# Reading a minibinder's interface with a bacterial lysozyme

The binder covers a surface of bacterial lysozyme made of an exposed strand and the loops and helices around it, where hydrophobic and charged side chains lie close together. Everything said here about structures and binding comes from computational prediction, not measurement.

Target sequence: MARLTASLAGGTNVLAFLDMLAWLEGTDHPRQPTKDQCYDVILGGASFTGYADHLRRLVDLPRLGIKSTAAGRYQLLSRYWDSYRKSLKLEGGFPPENQDRVAIQQIRERRALADIKAGRIPHAINKCWSIWASLPGAGYGQNEHSLDDLLAHYVAVGGRLA

Starting 79-residue minibinder: DFDEFTDDYSEDYEFNPELEKLFKKIYKKVKKLKKKGISKDELRRKMDEIIREHFKKNGLEKEVLIIFKKIFNQYFFLN

Backbone model:
């Protein structure tokens, strides 16, 4: 299934930011058993088949003591999928393009979309830390090296910095 | 609303008893601090401190810390 096009996403910077997030969340890495650019992964890195809907399955990671419904390229919980599917009036289930649409809407709600389009990626990262816990947060200090790594990946996948 | 989110937590996650205890501890602190008007940044910092200290004291794996923070942040800070 095709991901959202750059035109529909709002530009190549937006897609690059999404790819940076997937890399950061660990879904976009060489050892993922993905069949579709990590849009088909569940918590723990196993894959699923079919995009008719979000799985809504508590996947057990017994070594870690956790079960979760997190699924897809951006590891979205089923509760938030249900909420965004309704608010965005999404049709066609949980394919890559709808996963992208939800991630973009989350970025928009944090008022970071204009920053991304303009290439102000450090500003966008600082606004989005509450969505993706692996992002460096404002005032942590220890995350500045991690910021450089994020920016390098963003550029490597086609993003432009301001 | 924060209280509305607490009714549906079991739909998206389960933790072992130790992690569930930590989650409930942090949840109670978040609810209390939020009523006092603490900023989102200060709230995140305090919660990260509590999580880190508990994980350190109990020798919990960093991978568990990262997953726990990811799930927790999606429940409390998506807005």
């Amino acid at each position: 299934m095709a991901r959202l096009t750059a035109s529909l996403a709002g530009g190549t910077n937006v897609l690059a930011f999404l790819d940076m997030l997937a890399w950061l969340e660990g879904t976009d890495h060489p050892r993922q058993p993905t069949k579709d650019q990590c849009y088909d992964v569940i918590l723990g890195g196993a894959s699923f088949t079919g995009y008719a809907d979000h799985l809504r399955r508590l996947v057990d990671l017994p070594r870690l003591g956790i079960k979760s419904t997190a699924a897809g390229r951006y590891q979205l919980l089923s509760r938030y999928w249900d909420s965004y599917r309704k608010s965005l009036k999404l049709e066609g289930g949980f394919p890559p393009e709808n996963q992208d649409r939800v991630a973009i809407q989350q970025i928009r709600e944090r008022r970071a979309l204009a920053d991304i389009k303009a290439g102000r990626i450090p500003h966008a990262i600082n606004k989005c830390w509450s969505i993706w816990a692996s992002l460096p947060g404002a005032g942590y200090g220890q995350n500045e090296h991690s910021l450089d790594d994020l920016l390098a990946h963003y550029v490597a996948v086609g993003g432009r910095l301001a | 609303d924060f209280d509305e989110f607490t009714d549906d937590y079991s739909e998206d996650y389960e933790f072992n008893p130790e992690l569930e205890k930590l989650f409930k501890k942090i949840y109670k602190k978040v609810k209390k601090l939020k009523k006092k008007g603490i900023s989102k940044d200060e709230l995140r910092r305090k919660m990260d401190e509590i999580i880190r200290e508990h994980f350190k004291k109990n020798g919990l794996e960093k991978e568990v810390l990262i997953i726990f923070k990811k799930i927790f942040n999606q429940y409390f800070f998506l807005n």

Each mutant is made from the incumbent, the best design so far, and compared with it.

## Helices 3 and 4

How would you characterise binding after mutating binder Val64 to Phe?

Prediction: Impaired. In helix 4, valine rests against target Leu64. Phenylalanine also reaches target Ile66, and binder Lys70 gains a hydrogen bond to the target's Gln75 backbone. These added contacts do not explain the decline, though the ring may be too bulky here. Valine stays.

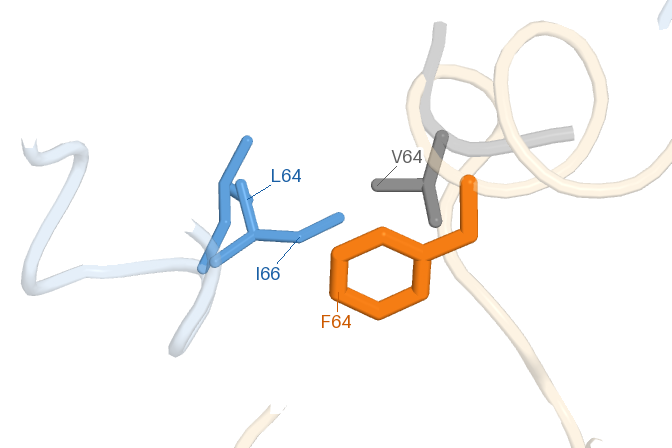
Val64 to Phe, with the old side chain in gray, the new one in orange, and target Leu64 and Ile66 in blue. Here and below, any dashes link polar atoms that lie close in one sampled model; the text follows the consensus of the predictions, so the two can differ.

Does mutating its Asp41 to Arg leave the binder holding the target better or worse?

Prediction: Better. Aspartate in helix 3 only grazes target Trp129, whereas arginine hydrogen bonds to target Asn126. Its greater reach and ability to donate hydrogen bonds probably help, even though binder Leu78 loses contact with target Tyr80. Arg41 is carried forward.

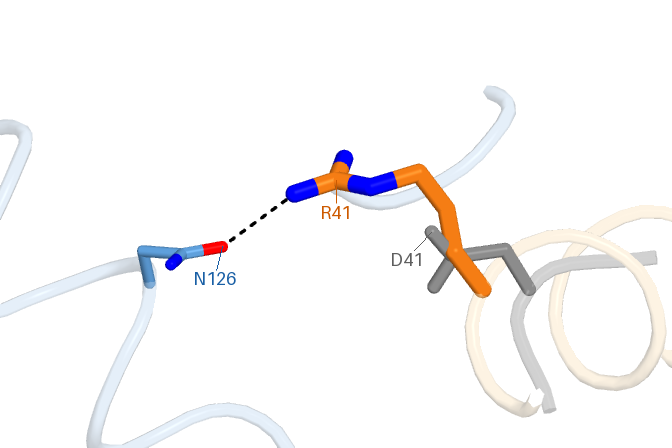
Asp41 to Arg beside target Asn126, with the old binder laid onto the new pose.

Is binder Arg44 to Ile a gain, a loss or neutral for binding?

Prediction: Neutral. Both side chains lie against target Trp129 from helix 3, but isoleucine cannot make arginine's hydrogen bonds to the target backbone at Ala133 and Leu135. Covering the tryptophan may matter more than those bonds. The incumbent keeps Arg44.

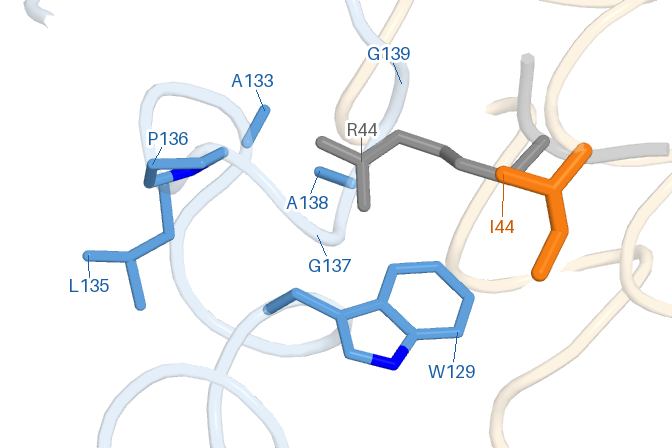
Arg44 to Ile near target Trp129, Ala133 and Leu135.

Would swapping binder Asn73 to Phe be an upgrade for binding?

Prediction: No, more of a wash. This helix 4 asparagine touches target Trp129, Ser130 and Ala133 and hydrogen bonds to the backbone of the first two. Phenylalanine retains only the Ala133 contact. Burying nonpolar surface might compensate, but the contacts alone do not account for the tie. Asn73 remains.

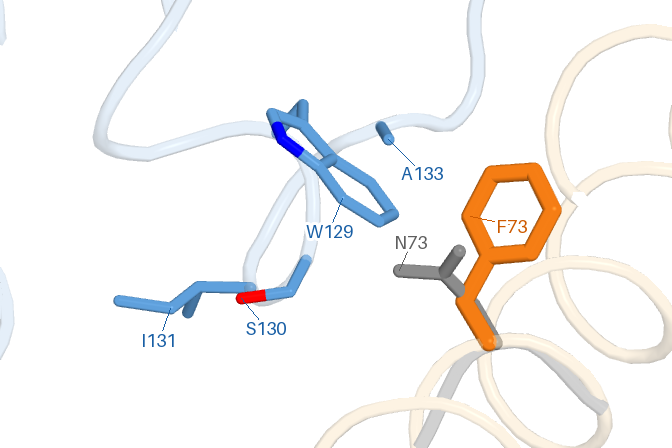
Asn73 to Phe with target Trp129, Ser130, Ile131 and Ala133.

## Around the paired strands

What happens to binding after mutating binder Phe15 to Tyr?

Prediction: It is greatly impaired. Phenylalanine, on the binder's strand, sits against target Ile66. Tyrosine only skims target Gly65 and Ile66, and the binder shifts, with its Arg41 now touching target Trp129. The added hydroxyl is probably costly to accommodate against this nonpolar patch. Phe15 stays.

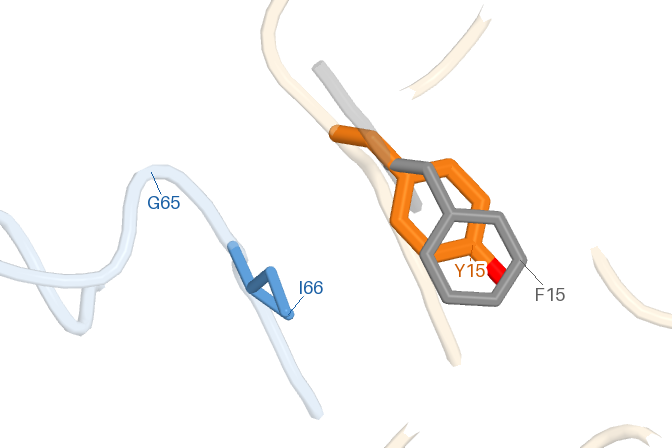
Phe15 to Tyr beside target Gly65 and Ile66.

Is binding better or worse than the incumbent's with binder Glu14 to Tyr?

Prediction: Worse. Either strand residue touches target Lys67 and shares a backbone hydrogen bond with it. However, binder Tyr13 loses target Ser68 and Leu77, and binder Leu19 loses target Gly65. These losses, perhaps with the removal of a negative charge near the lysine, appear to outweigh new contacts from binder Ile67 and Gln74. The mutation is dropped.

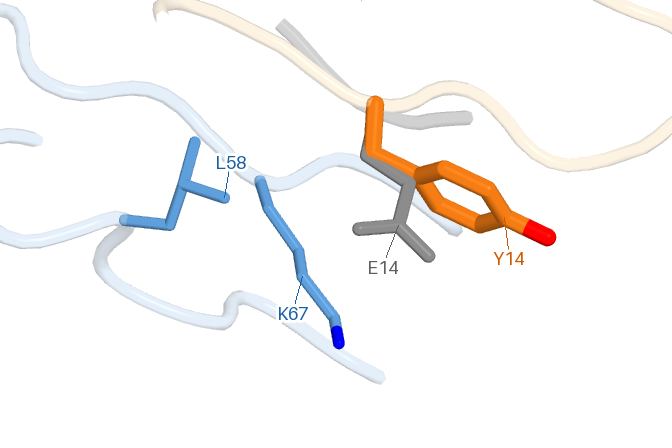
Glu14 to Tyr with target Leu58 and Lys67.

Should binder Ile67 to Met be labelled gain, loss or neutral?

Prediction: Loss. Both helix 4 side chains meet target Ile66. Elsewhere, binder Glu61 loses its packing against target Leu64, binder Phe77 gains target Ser130, and binder Leu78 trades that serine for target Tyr80. These exchanges offer no clear cause, though branched isoleucine may fit more firmly than flexible methionine. Ile67 is retained.

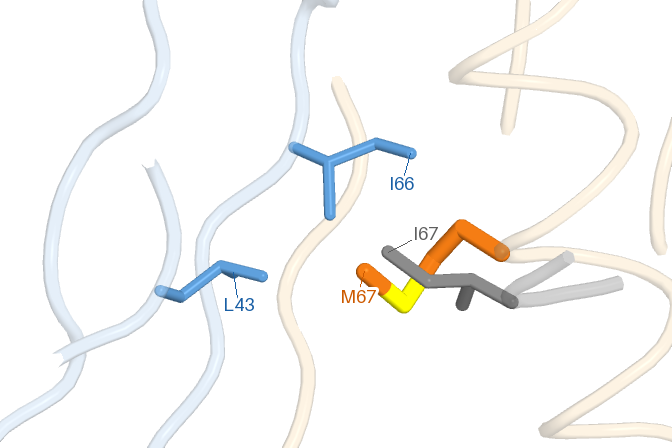
Ile67 to Met near target Leu43 and Ile66.

Suppose the binder carried Lys70 to Arg: would that be an upgrade?

Prediction: No, a downgrade. Lysine in helix 4 forms a salt bridge with target Glu25. Arginine keeps it and adds hydrogen bonds to that residue's backbone and to target Gln75. Yet the binder shifts, gaining contacts through its Asp12, Lys40 and Arg41 while losing packing through Tyr13, Leu19 and Glu61. Accommodating the larger charged group may compromise the wider fit. Lys70 stays.

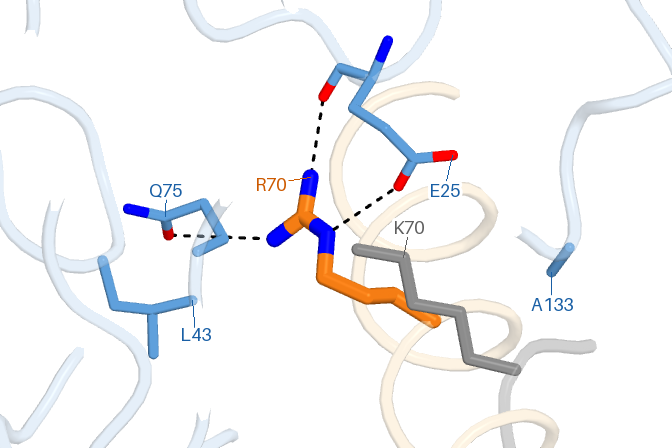
Lys70 to Arg among target Glu25, Leu43, Gln75 and Ala133.

How would you describe binding after binder Glu63 to Trp?

Prediction: Essentially unchanged. This helix 4 glutamate forms a salt bridge with target Arg63 and touches target Leu64. Tryptophan gives up the bridge and spreads across target Gly26, Leu43, Gly44 and Leu64. Broader packing plausibly offsets the lost charge pair. The incumbent stands.

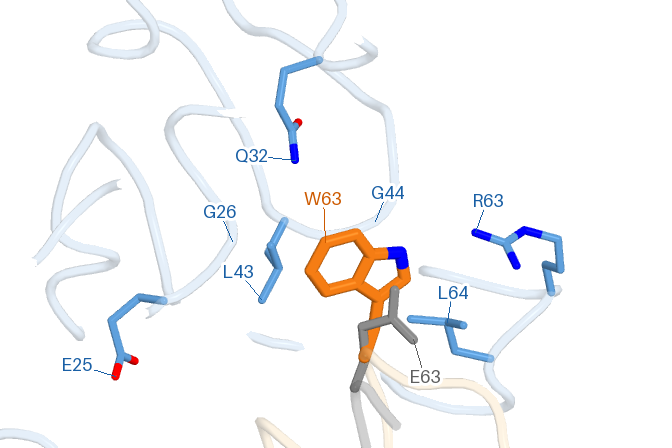
Glu63 to Trp with target Gly26, Leu43, Gly44, Arg63 and Leu64.

With binder Glu14 to Pro, how does the mutant's hold on the target compare with the incumbent's?

Prediction: Far worse. Glutamate pairs its backbone with that of target Lys67, but the proline mutant cannot be placed reliably on the target, so its contacts are unknown. Proline lacks an amide hydrogen and restricts backbone shape, which probably disrupts strand pairing. That would fit the smaller penalty for tyrosine, which preserves the backbone bond. Glu14 remains.

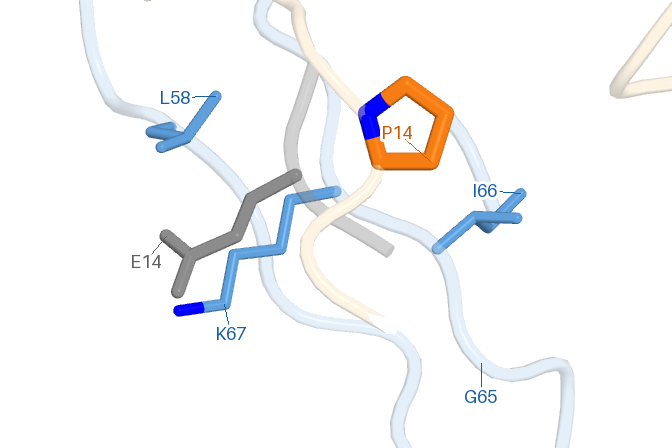
Glu14 to Pro with target Leu58, Gly65, Ile66 and Lys67.

## Helices 1 and 2

Does binder Asp8 to Phe count as a gain, a loss or neutral?

Prediction: Gain. Both helix 1 residues hydrogen bond through their backbone to target Arg79, but phenylalanine also lies against it. Arginine's long chain and flat charged end suit an aromatic partner, which may explain the benefit. Binder Arg41 and Ile67 also pick up target Ala138 and Leu43, respectively, while binder Asp12 and Leu78 give up some contact. Phe8 joins Arg41 in the incumbent.

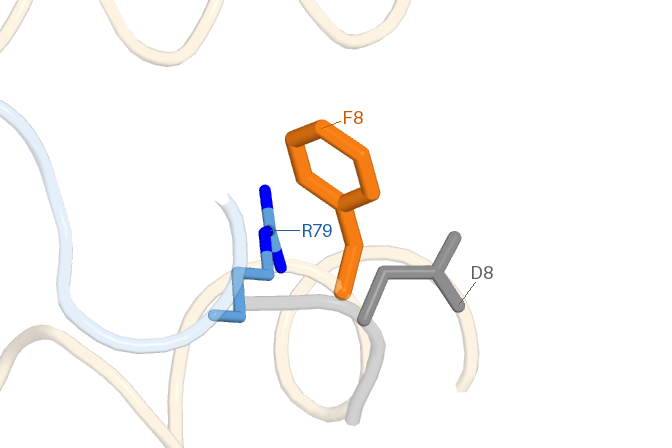
Asp8 to Phe beside target Arg79.

Would binder Lys29 to Leu be a step up for binding?

Prediction: No, about level. Neither residue makes lasting contact with the target from this helix 2 position, which probably explains the indifference. A salt bridge appears between binder Lys62 and target Glu144 without evident benefit. The mutation is not kept.

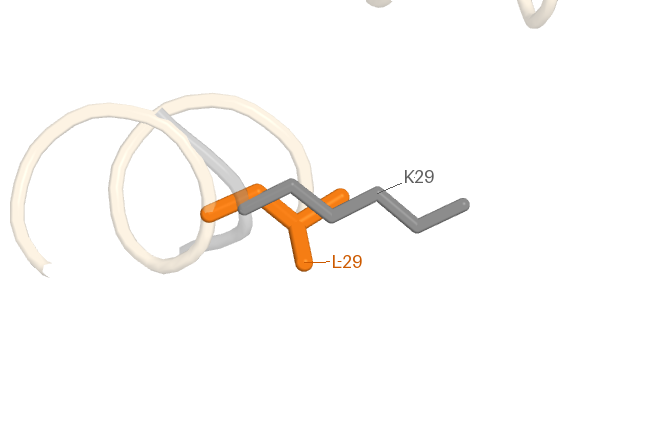
Lys29 to Leu, with no target residue near enough to draw.

## The target helices around Tyr80 and Trp129

How does binding respond to binder Gln74 to His?

Prediction: It improves. Glutamine in helix 4 only brushes target Leu77, Arg79, Tyr80, Ser130 and Ile131. Histidine settles against target Tyr80 and Ile131, hydrogen bonding to the tyrosine and to the isoleucine's backbone. Binder Lys70 also gains contact with target Leu77. A compact polar ring seems to suit a site offering both packing and hydrogen bonds. His74 is carried forward.

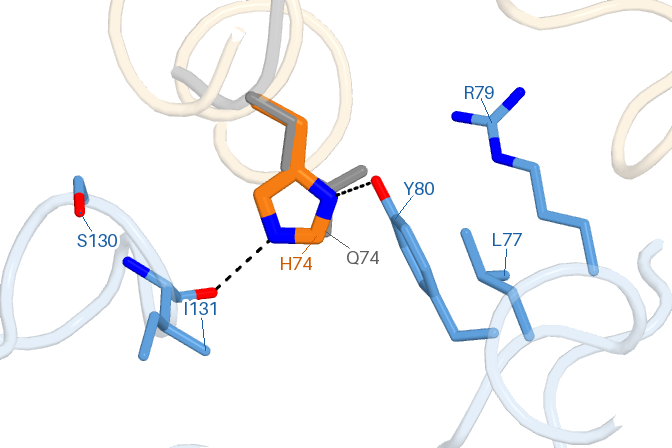
Gln74 to His among target Leu77, Arg79, Tyr80, Ser130 and Ile131.

Does mutating its Arg41 to Tyr leave the binder better or worse off than the incumbent?

Prediction: Neither; binding looks about equal. Arginine's hydrogen bond to target Asn126 gives way to tyrosine's packing against target Trp129 and Ala138. Both large residues engage a surface that aspartate scarcely reaches, apparently to similar effect. Arg41 stays.

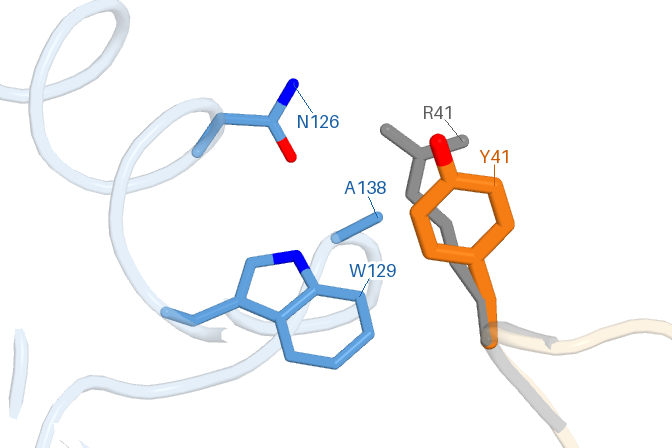
Arg41 to Tyr with target Asn126, Trp129 and Ala138.

Which label fits binder Glu11 to Tyr: gain, loss or neutral?

Prediction: Neutral. Glutamate in helix 1 lies near another negative charge, target Asp82. Tyrosine hydrogen bonds to that aspartate and leans on target Arg79. However, binder Asp12 exchanges its salt bridge with that arginine for hydrogen bonds, and binder Arg41 and Arg44 lose their bonds to target Asn126 and Ala133, respectively. The changes may cancel out. Glu11 remains.

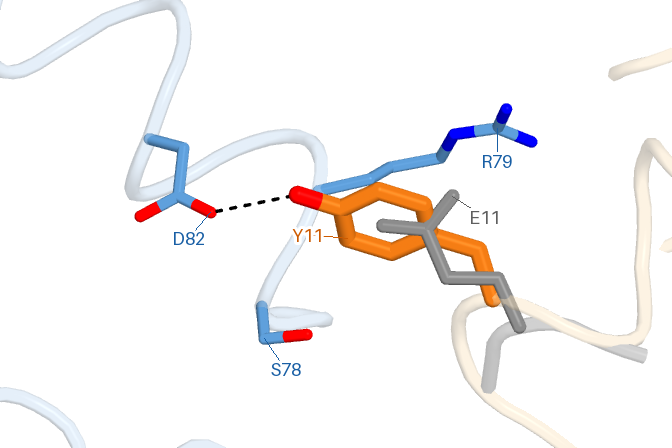
Glu11 to Tyr near target Ser78, Arg79 and Asp82.

## The whole interface

The best design combines Asp8 to Phe, Asp41 to Arg and Gln74 to His. It is predicted to bind far better than the starting design, and its interface is modelled with confidence.

Final sequence: DFDEFTDFYSEDYEFNPELEKLFKKIYKKVKKLKKKGISKRELRRKMDEIIREHFKKNGLEKEVLIIFKKIFNHYFFLN

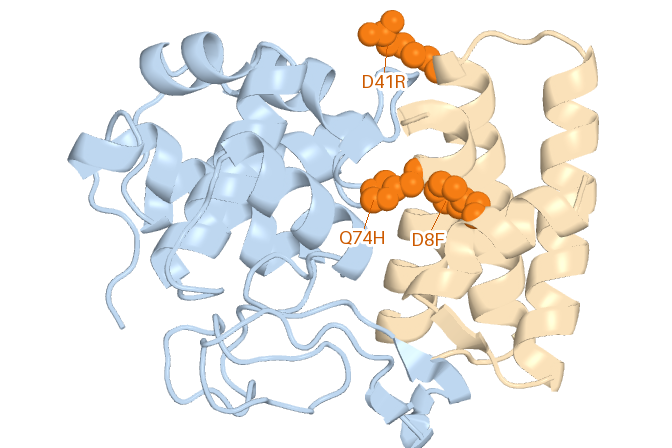
The final complex, with the target in pale blue, the binder in pale orange and the side chains that differ from the start as orange spheres.

The predictions favor a binder whose backbone pairs with target Thr69, Lys67 and Gly65 through positions 12, 14 and 16. Alongside, nonpolar binder Phe15, Val64 and Ile67 cover the patch formed by target Leu64 and Ile66. Farther out, the predictions favor an aromatic ring at binder position 8 against target Arg79, a far-reaching arginine or tyrosine at 41, and histidine at 74 against target Tyr80 and Ile131. Binder positions 11, 29, 44, 63 and 73 tolerate the replacements tried, without predicted benefit.

The predictions argue against proline or tyrosine at binder position 14, a hydroxyl on the ring at 15, phenylalanine at 64, methionine at 67 and arginine in place of Lys70. Extra contacts alone do not assure better predicted binding, so each mutation needs to be judged together with its effect on the rest of the interface.